The target is an MmcQ/YjbR family DNA-binding protein from an unclassified Leucobacter, or possibly one domain of it: MTANTLRELITIPWLDELVVKLPGAVTFVKPEWDAYILAVGTKQFARLGEDGEGVPSITLKGDPHENEALRQAYPEVVPGYYSHKVHWNTIRFVPDATIPEERVRELIEHAYEIVFGSLSKKLQAELSRDSAT

The starting binder is an antibody Fv: VH: EVQLVESGGSVVQPGRALRLSCAASGITISDALLYWVRQAPGKGLEWLGVIVGRGGRTYYADSVKGRFTISRDNSKNTLYLQMNSLRIEDTAVYYCAKPEFVELLDDDLEDVWGQGTTVTVSS VL: QSVLTQPRSVSGSPGQSVTISCTGTSSDFGDDTLISWYQQHPGKAPKFMIYDVSKRASGVPDRFSGSKSGNTASLIISGLQAEDEADYYCSSARSLISAVFGGGTQLTVL

Predicted structure:
Amino acid sequence: MTANTLRELITIPWLDELVVKLPGAVTFVKPEWDAYILAVGTKQFARLGEDGEGVPSITLKGDPHENEALRQAYPEVVPGYYSHKVHWNTIRFVPDATIPEERVRELIEHAYEIVFGSLSKKLQAELSRDSAT
Amino acid sequence: EVQLVESGGSVVQPGRALRLSCAASGITISDALLYWVRQAPGKGLEWLGVIVGRGGRTYYADSVKGRFTISRDNSKNTLYLQMNSLRIEDTAVYYCAKPEFVELLDDDLEDVWGQGTTVTVSS
Amino acid sequence: QSVLTQPRSVSGSPGQSVTISCTGTSSDFGDDTLISWYQQHPGKAPKFMIYDVSKRASGVPDRFSGSKSGNTASLIISGLQAEDEADYYCSSARSLISAVFGGGTQLTVL
Repeated sequence: MTANTLRELITIPWLDELVVKLPGAVTFVKPEWDAYILAVGTKQFARLGEDGEGVPSITLKGDPHENEALRQAYPEVVPGYYSHKVHWNTIRFVPDATIPEERVRELIEHAYEIVFGSLSKKLQAELSRDSAT
Repeated sequence: EVQLVESGGSVVQPGRALRLSCAASGITISDALLYWVRQAPGKGLEWLGVIVGRGGRTYYADSVKGRFTISRDNSKNTLYLQMNSLRIEDTAVYYCAKPEFVELLDDDLEDVWGQGTTVTVSS
Repeated sequence: QSVLTQPRSVSGSPGQSVTISCTGTSSDFGDDTLISWYQQHPGKAPKFMIYDVSKRASGVPDRFSGSKSGNTASLIISGLQAEDEADYYCSSARSLISAVFGGGTQLTVL
């Protein structure tokens, strides 16, 4: 029995299902980058696309110390592609990637929390109220 | 290269309905974030609403909520604005637009607007 | 829908500089908002000029610049040219699913 690869598991429908649960989060294509953007407010917190070598990947915001620890634990996790290298990581969907799908889900949710938490308290309240209703 | 072309504007009487179209190329409309914006004669720009993402979630300005509906036909790669219960104050040029809200690396940032389609509501 | 406040008109001579102001609430100009400027010639669609307060869109001459102080954004046009005669709109967005525009400013080049 062949286990599904990370590329087969982390798909656009998978991302849409995750994002629908996050207050104020939206997803859309940015064709100039050939990328699928995850955003809240006016700021992205993750994007699905390719790195500079054409490898399918997800790039996401994270805590600097956690970002470094992930890079030490998983060879497929590298400093953010076309992003601030301290605050962003890229997870490359290489065939031998070992990072679990559930860990990737947690990292995306954490990326959302970081960016949502950076918004003004007024905007946070507005976004939470719209989702509740 | 993303291109947007509006059509369907005409002269209609108050209380009537009209559907505008926005044909897209260079972008897959089912994944897109697209706005409708209008400009009344001699007036400024007014944001009307947005459709976003594969689920096609829509959000509207208070001025048109309940009367206007944004939808799309993915097989025709076309966005629609259904306008019901038209009023004289709905007279405007109507644009569809792909906005650019980019925090990162963007050396050739350019928004995309259609050329507009004119709706005149008069008795 | 709220409207950002702009002067109705400004004017200047070729080669001079003008400033177009755009004033809103603290909500319109908070740290998490995007401030943009658009140029519109008669009969044409708006053209994206300035984004994120001060960054120039592709192909926009460096004589166009933007700034923000408090609840006021400014578009500065230096070295005025005849083709700069147009309407100018500011906009503010706190999210990708909502935006607000200013009322517009007519620039006349005398």

Residues are numbered sequentially along each chain, without an antibody numbering scheme. Binder residues carry the label VH or VL, and unlabelled residues belong to the target. All structures and binding effects described here are computed, and none has been measured.

The site centres on a target strand running from Val26 to Lys30, followed by Pro31, Glu32 and Trp33. VH lies along this strand, reaching a helix that bears Ile12 and Asp16 and, through CDR-H3, the loop at Tyr82. VL covers the Gly41–Thr42 loop and the stretch from Leu119 to Glu126. Each round alters the parent sequence, the best design found so far, and is compared with it.

## Round 1: VH 53 and VH 104

VH Gly53Arg with VH Leu104Ile is predicted to bind far worse. In the parent sequence, VH Gly53 makes a backbone hydrogen bond with Thr27, and VH Leu104 only grazes the pocket around Trp33, Arg47 and Tyr82. The variant has no reliably placed complex, so its contacts cannot be read. Arginine may be too large where a glycine approaches the strand so closely, but either substitution could be responsible. Both are dropped.

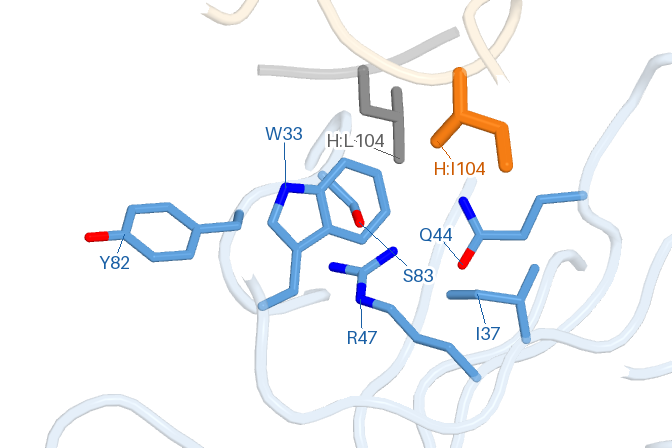
VH Leu104Ile near Trp33, Arg47 and Tyr82, with the old side chain gray, the new one orange and target residues blue. These views use one predicted model apiece and draw its polar contacts as dashes; the text counts only contacts that most of the models share.

## Round 2: VH 104 and VL 95

When VH Leu104Ile is paired with VL Ser95Tyr, the modelled interface deteriorates sharply, and the pair is discarded. VL Ser95 originally rests against Gly41, where an aromatic ring might not fit. Isoleucine, which branches closer to the backbone than leucine, is common to this round and the last and is also suspect. Without a dependable model of the complex, neither idea can be checked.

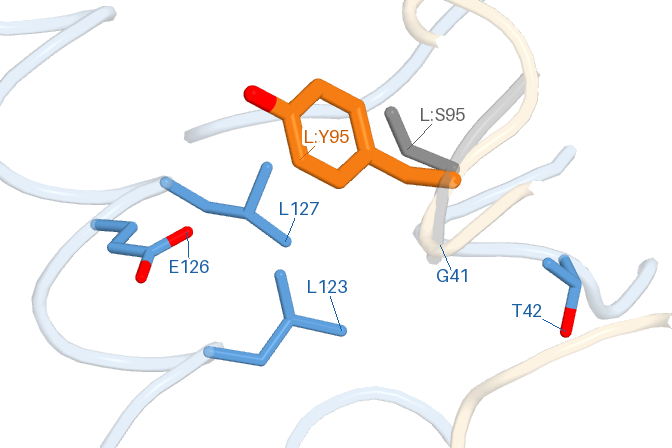
VL Ser95Tyr beside Gly41, Thr42 and Leu123.

## Round 3: VH 32 and VH 104

VH Ala32Asp and VH Leu104Phe together are predicted to impair binding severely. VH Ala32 sits at the edge of Phe28 and Val29, so aspartate would bring a charge to a nonpolar surface, a plausible cost. Phenylalanine adds bulk near Trp33. Again no trustworthy arrangement emerges, and the parent sequence is retained.

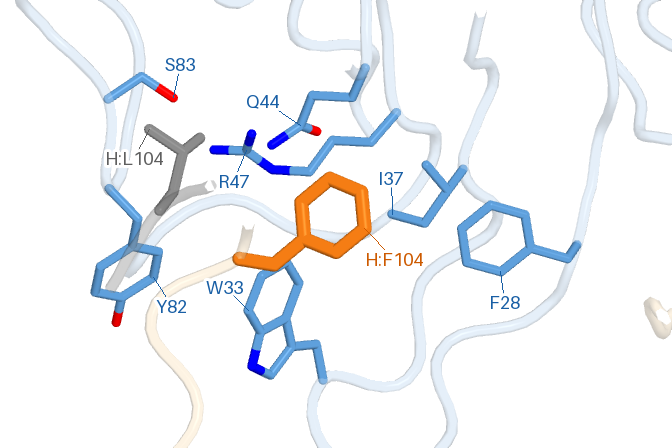
VH Leu104Phe among Trp33, Gln44, Arg47 and Tyr82.

## Round 4: VH 27 and VH 33

The combination of VH Ile27Ala and VH Leu33Tyr is predicted to be harmful and is not kept. In the parent sequence, VH Ile27 lies against Val29 and Pro31, and VH Leu33 against Phe28. Alanine offers less hydrophobic surface at the first contact, while tyrosine demands more room at the second. The variant's placement is too uncertain to show which matters.

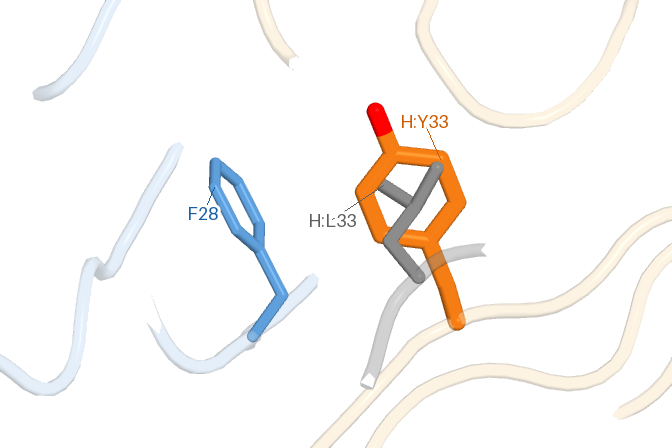
VH Leu33Tyr next to Phe28.

## Round 5: VH 33 and VL 34

With VH Leu33Val and VL Leu34Gln, the Fv is predicted to bind much worse. The two leucines cover Phe28 and Thr42, respectively. Valine has a shorter reach and glutamine is polar, so both could weaken the packing, although there is no reliable complex to confirm this. The starting design remains the parent sequence.

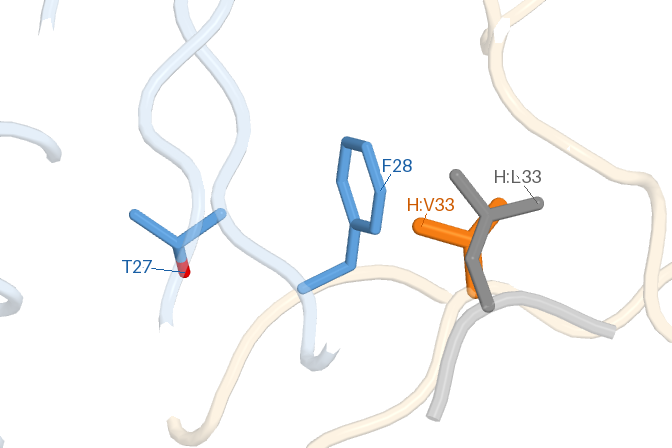
VH Leu33Val beside Thr27 and Phe28.

## Round 6: VH 32 and VH 55

VH Ala32Leu with VH Gly55Arg is predicted to improve binding. Where alanine barely reaches the strand, VH Leu32 packs against Val29 and Pro31. VH Arg55 brushes Asp16 and Glu17, giving a position with no steady contact a positive charge near two acids. Elsewhere, VH Leu104 settles against Trp33 and Arg47 and VH Asp107 hydrogen-bonds to Trp33, while VH Arg54 stops packing on Asp16. Better hydrophobic filling is a likely explanation, but the two substitutions are not separated. Both enter the parent sequence.

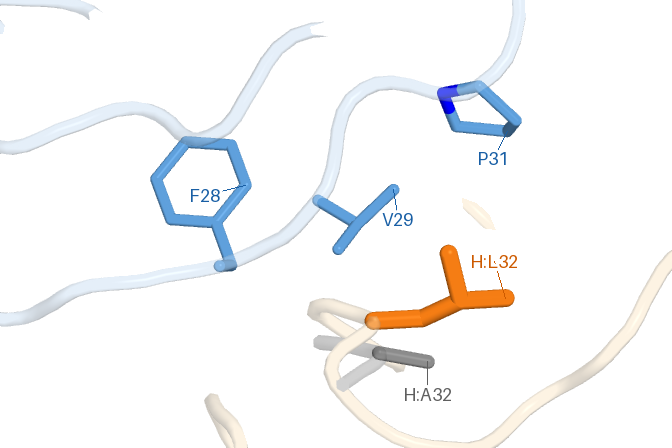
VH Ala32Leu with Phe28, Val29 and Pro31.

## Round 7: VH 105 and VL 97

VH Leu105Phe with VL Ile97Thr is predicted to be harmless but brings no gain. VH 105 trades its contact with Ser83 for packing on Trp33 and Arg47, the very residues that VH Leu104 now releases. The ring thus seems to take over a neighbour's role. VL Thr97 gives up the isoleucine's contact with Leu127 and only skims Val26. The parent sequence is unchanged.

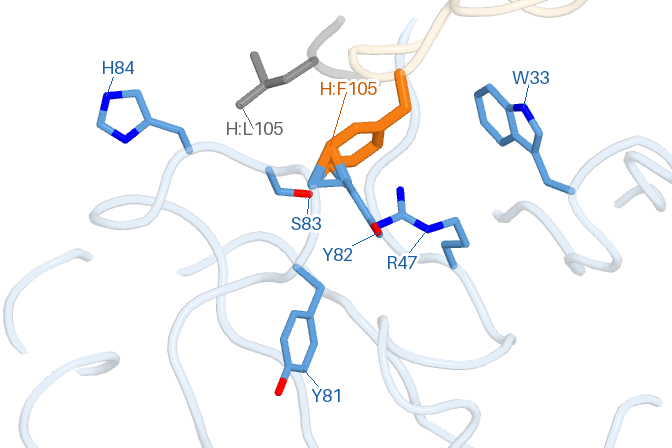
VH Leu105Phe near Trp33, Arg47, Tyr82 and Ser83.

## Round 8: VH 31 and VH 52

On introducing VH Asp31Gly and VH Val52Ile, the modelled interface improves. VH Gly31 loses the aspartate's packing on Val29 but keeps the backbone hydrogen bond to it, which needs no side chain. VH Ile52 covers Val26 and Phe28 as valine does, with one more carbon. VH Arg54 gains packing on Ile12 and Tyr36, and VL Ser27 hydrogen-bonds to Lys122. Removing a charge from a nonpolar surface and filling it more fully may both contribute. The pair is carried forward.

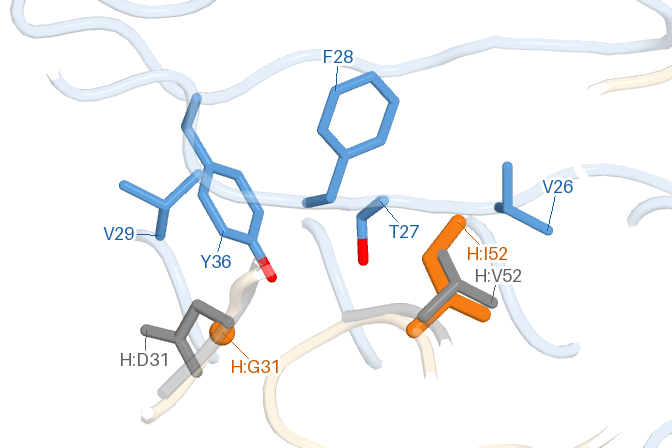
VH Val52Ile and VH Asp31Gly along Val26 to Val29, with Tyr36 nearby.

## Round 9: VH 106 and VL 95

The variant carrying VH Asp106Tyr and VL Ser95Val is predicted to bind better and becomes the parent sequence. VH Asp106 has by now lost its initial salt bridge with Lys30, and tyrosine makes no steady contact either. VL Val95 replaces serine's packing on Gly41 with glancing contacts to Gly41, Thr42, Leu123 and Leu127, and a backbone hydrogen bond between VL Asp32 and Thr42 disappears. These contacts do not explain the gain.

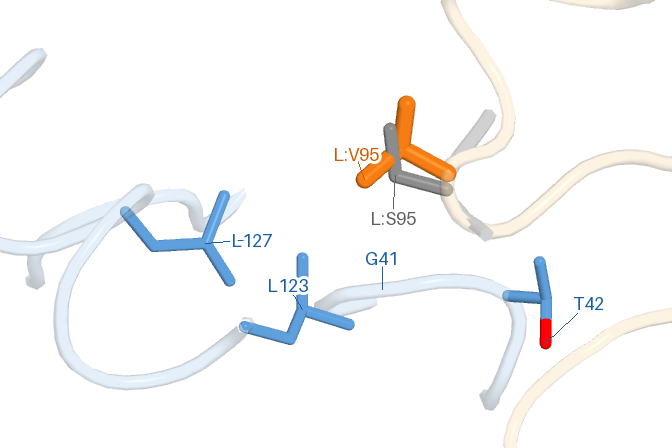
VL Ser95Val among Gly41, Thr42, Leu123 and Leu127.

## Round 10: VH 32 and VL 96

VH Leu32Ala combined with VL Leu96Gln is predicted to be very harmful. Returning to alanine gives up the packing on Val29 and Pro31. VL Leu96 lies against Phe28 and Thr42 and pairs its backbone with Gly41, whereas glutamine touches Val26 and hydrogen-bonds to the backbone of Gly24 and Gly41. The bond between VL Asp32 and Thr42 also returns. The polar gains apparently cannot repay the hydrophobic losses, and both leucines stay.

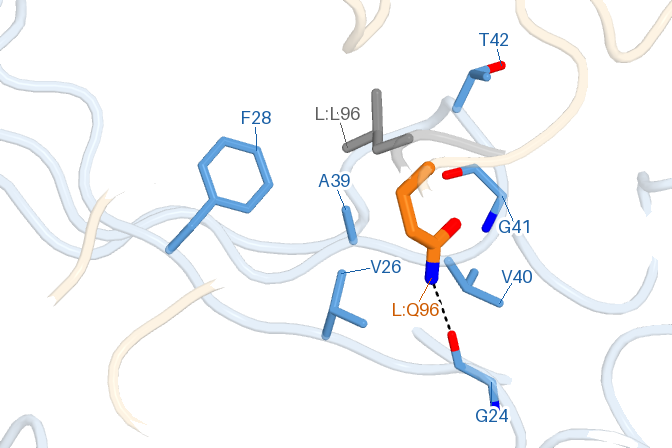
VL Leu96Gln with Gly24, Val26, Phe28, Gly41 and Thr42.

## Round 11: VH 33 and VH 101

The modelled interface deteriorates greatly with VH Leu33Pro and VH Phe101Ser, so neither is adopted. Proline still meets Phe28. VH 101 shifts from a light touch on Thr42 to one on Phe28 and Lys30, and VH Glu100 is no longer close to the like-charged Glu32. Such small changes do not account for the result. Proline may distort the backbone, or the lost ring may have supported CDR-H3.

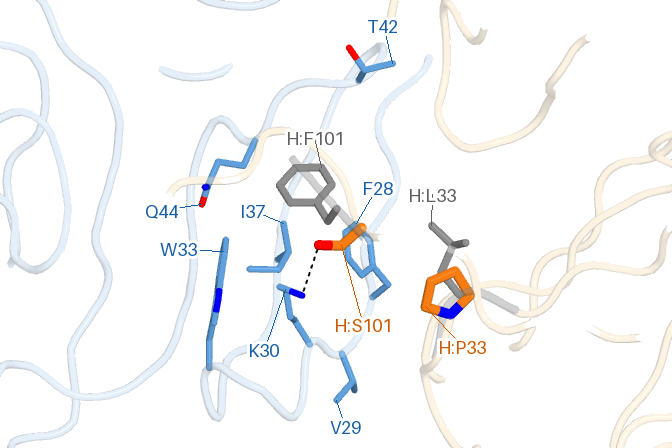
VH Phe101Ser and VH Leu33Pro near Phe28, Lys30 and Thr42.

## Round 12: VH 33 and VL 27

VH Leu33Tyr with VL Ser27Asn is predicted to bind worse. Tyrosine keeps the contact with Phe28, but asparagine only brushes Lys122, to which the serine hydrogen-bonds. VH Glu103 gains a hydrogen bond to the backbone of Gln44, and VH Leu105 leaves Ser83. The cost could lie in the lost bond or in a poorer fit at Phe28. The parent sequence stands.

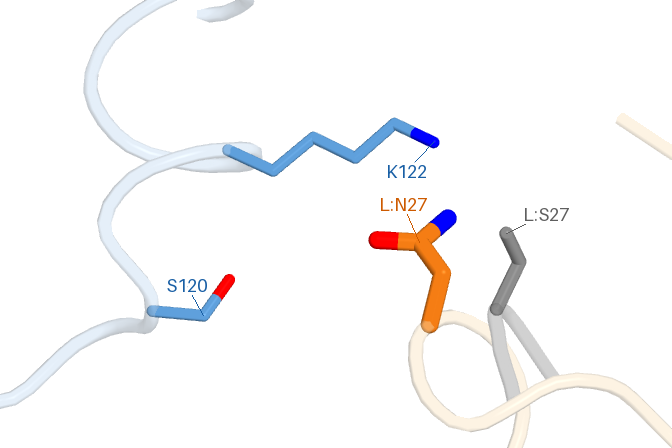
VL Ser27Asn beside Ser120 and Lys122.

## Round 13: VH 54 and VL 53

Together, VH Arg54Tyr and VL Val53Asp are predicted to be helpful. VH Tyr54 gives up the arginine's salt bridge with Asp16, keeps its packing on Ile12 and Tyr36, and adds Val29. This largely hydrophobic patch plausibly suits a ring better than a charge. VL 53 has no steady target contact before or after, though an indirect effect is possible. The hydrogen bond from VL Ser27 to Lys122 is lost here too, so it appears dispensable. Both substitutions join the parent sequence.

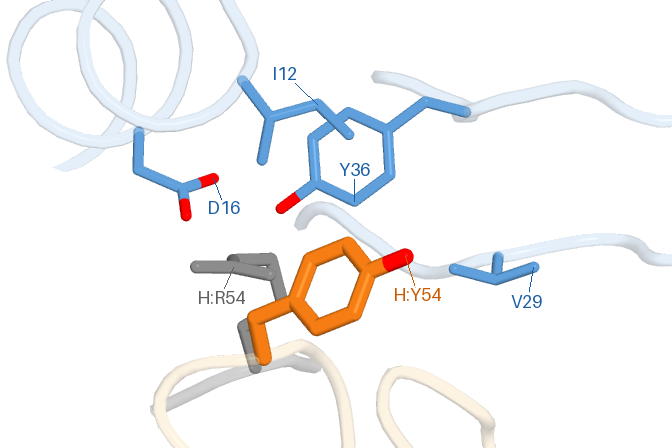
VH Arg54Tyr among Ile12, Asp16, Val29 and Tyr36.

## Round 14: VH 27 and VH 104

Predicted binding is essentially unchanged by VH Ile27Val and VH Leu104Phe, and they are left behind. Valine preserves the contact with Pro31, although VH Lys98 loses its own. VH Phe104 retains Trp33 and Arg47 and exchanges Tyr82 for Gln44. Since phenylalanine is tolerated here, VH Ala32Asp becomes the likelier cause of the loss in round 3, with the caveat that the parent sequence differs.

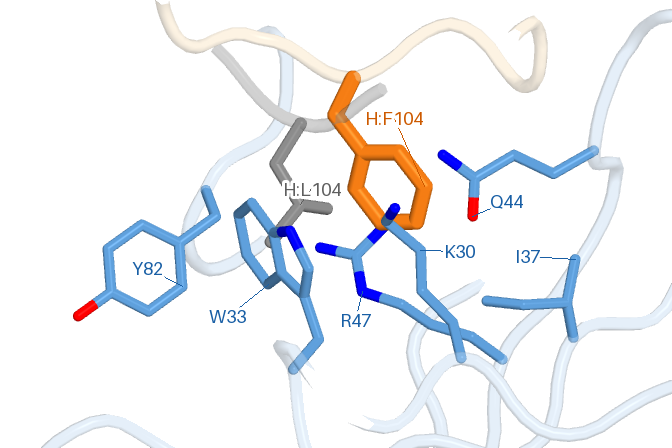
VH Leu104Phe with Trp33, Gln44, Arg47 and Tyr82.

## Round 15: VH 33 and VH 110

Pairing VH Leu33Pro with VH Glu110Met is predicted to impair binding heavily. Proline again touches Phe28, and VH 110 has no steady contact in either form. CDR-H2 gains hydrogen bonds from VH Gly53 to Thr27 and from VH Arg57 to Ala25, plus packing of VH Tyr59 on Val26. Meanwhile, VH Leu104 leaves Arg47 and Tyr82, and VH Leu105 also leaves Tyr82. The Fv may be tilting toward the strand at the expense of CDR-H3. The variant is set aside.

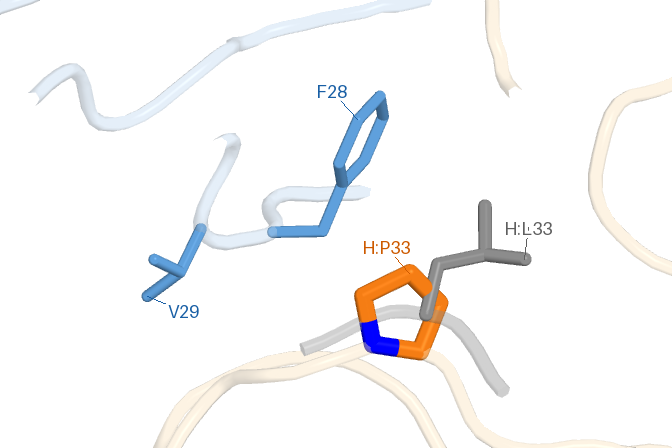
VH Leu33Pro against Phe28 and Val29.

## Round 16: VH 33 and VH 103

VH Leu33Tyr with VH Glu103Lys is predicted to bind far worse and is not retained. The packing on Phe28 and the backbone hydrogen bond between VH 103 and Gln44 both persist, so the contacts offer no explanation. The charge reversal may be unfavourable near Lys30 and Arg47. However, every variant that replaces VH Leu33 has fared worse, which suggests that leucine's particular shape matters, although it is never changed alone.

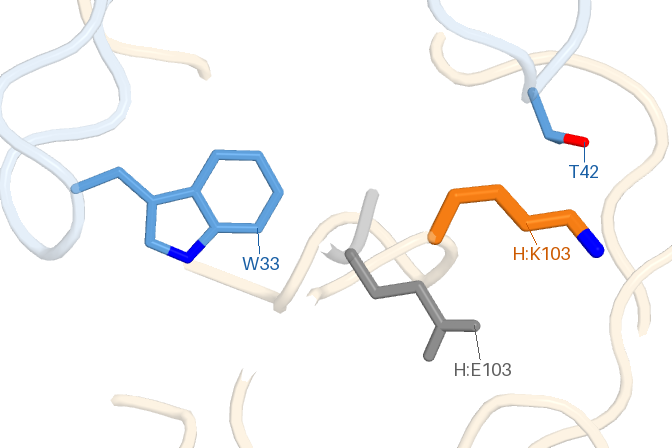
VH Glu103Lys near Trp33 and Thr42.

## What the target asks of a binder

The best design is the one from round 13, which is predicted to bind far better than the start and has a confidently modelled interface. It carries VH Asp31Gly, Ala32Leu, Val52Ile, Arg54Tyr, Gly55Arg and Asp106Tyr, with VL Val53Asp and Ser95Val.

Its sequence is: VH: EVQLVESGGSVVQPGRALRLSCAASGITISGLLLYWVRQAPGKGLEWLGVIIGYRGRTYYADSVKGRFTISRDNSKNTLYLQMNSLRIEDTAVYYCAKPEFVELLYDDLEDVWGQGTTVTVSS VL: QSVLTQPRSVSGSPGQSVTISCTGTSSDFGDDTLISWYQQHPGKAPKFMIYDDSKRASGVPDRFSGSKSGNTASLIISGLQAEDEADYYCSSARVLISAVFGGGTQLTVL

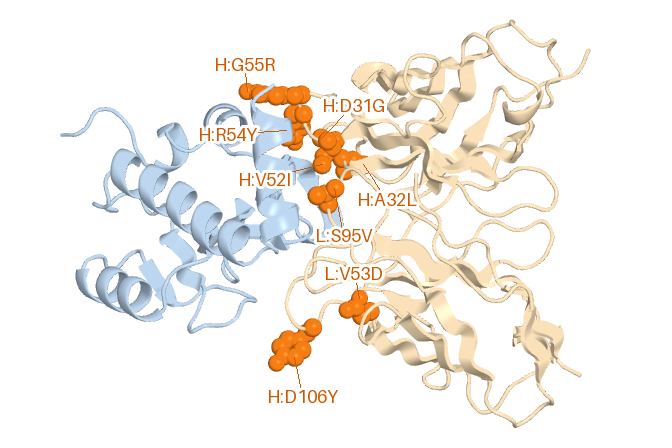
The final complex, with the target pale blue, the binder pale orange and side chains that differ from the start as orange spheres.

The predictions favor hydrophobic coverage of the central strand. VH Leu33, VH Ile52 and VL Leu96 surround Phe28, VH Leu32 and VH Ile27 cover Pro31, and an aromatic ring at VH 54 spans Ile12, Val29 and Tyr36. Backbone hydrogen bonds from VH Gly31 to Val29 and from VL Leu96 to Gly41 accompany this packing. The pocket at Trp33, Arg47 and Tyr82 takes leucine or phenylalanine at VH 104 and VH 105.

Around this core, the models pair opposite charges: VH Arg55 with Glu17, VH Lys98 with Glu32, VH Glu100 with Lys30 and VL Arg94 with Glu126. VL Asp32 hydrogen-bonds to Ser120. None of these residues is tested individually.

Because substitutions come in pairs, the warnings are inferences. The predictions argue against replacing VH Leu33, shrinking or charging VH 32, and making VL 34 or VL 96 polar. They also advise caution with bulky residues at VH 53 and VL 95, isoleucine at VH 104, serine at VH 101 and lysine at VH 103.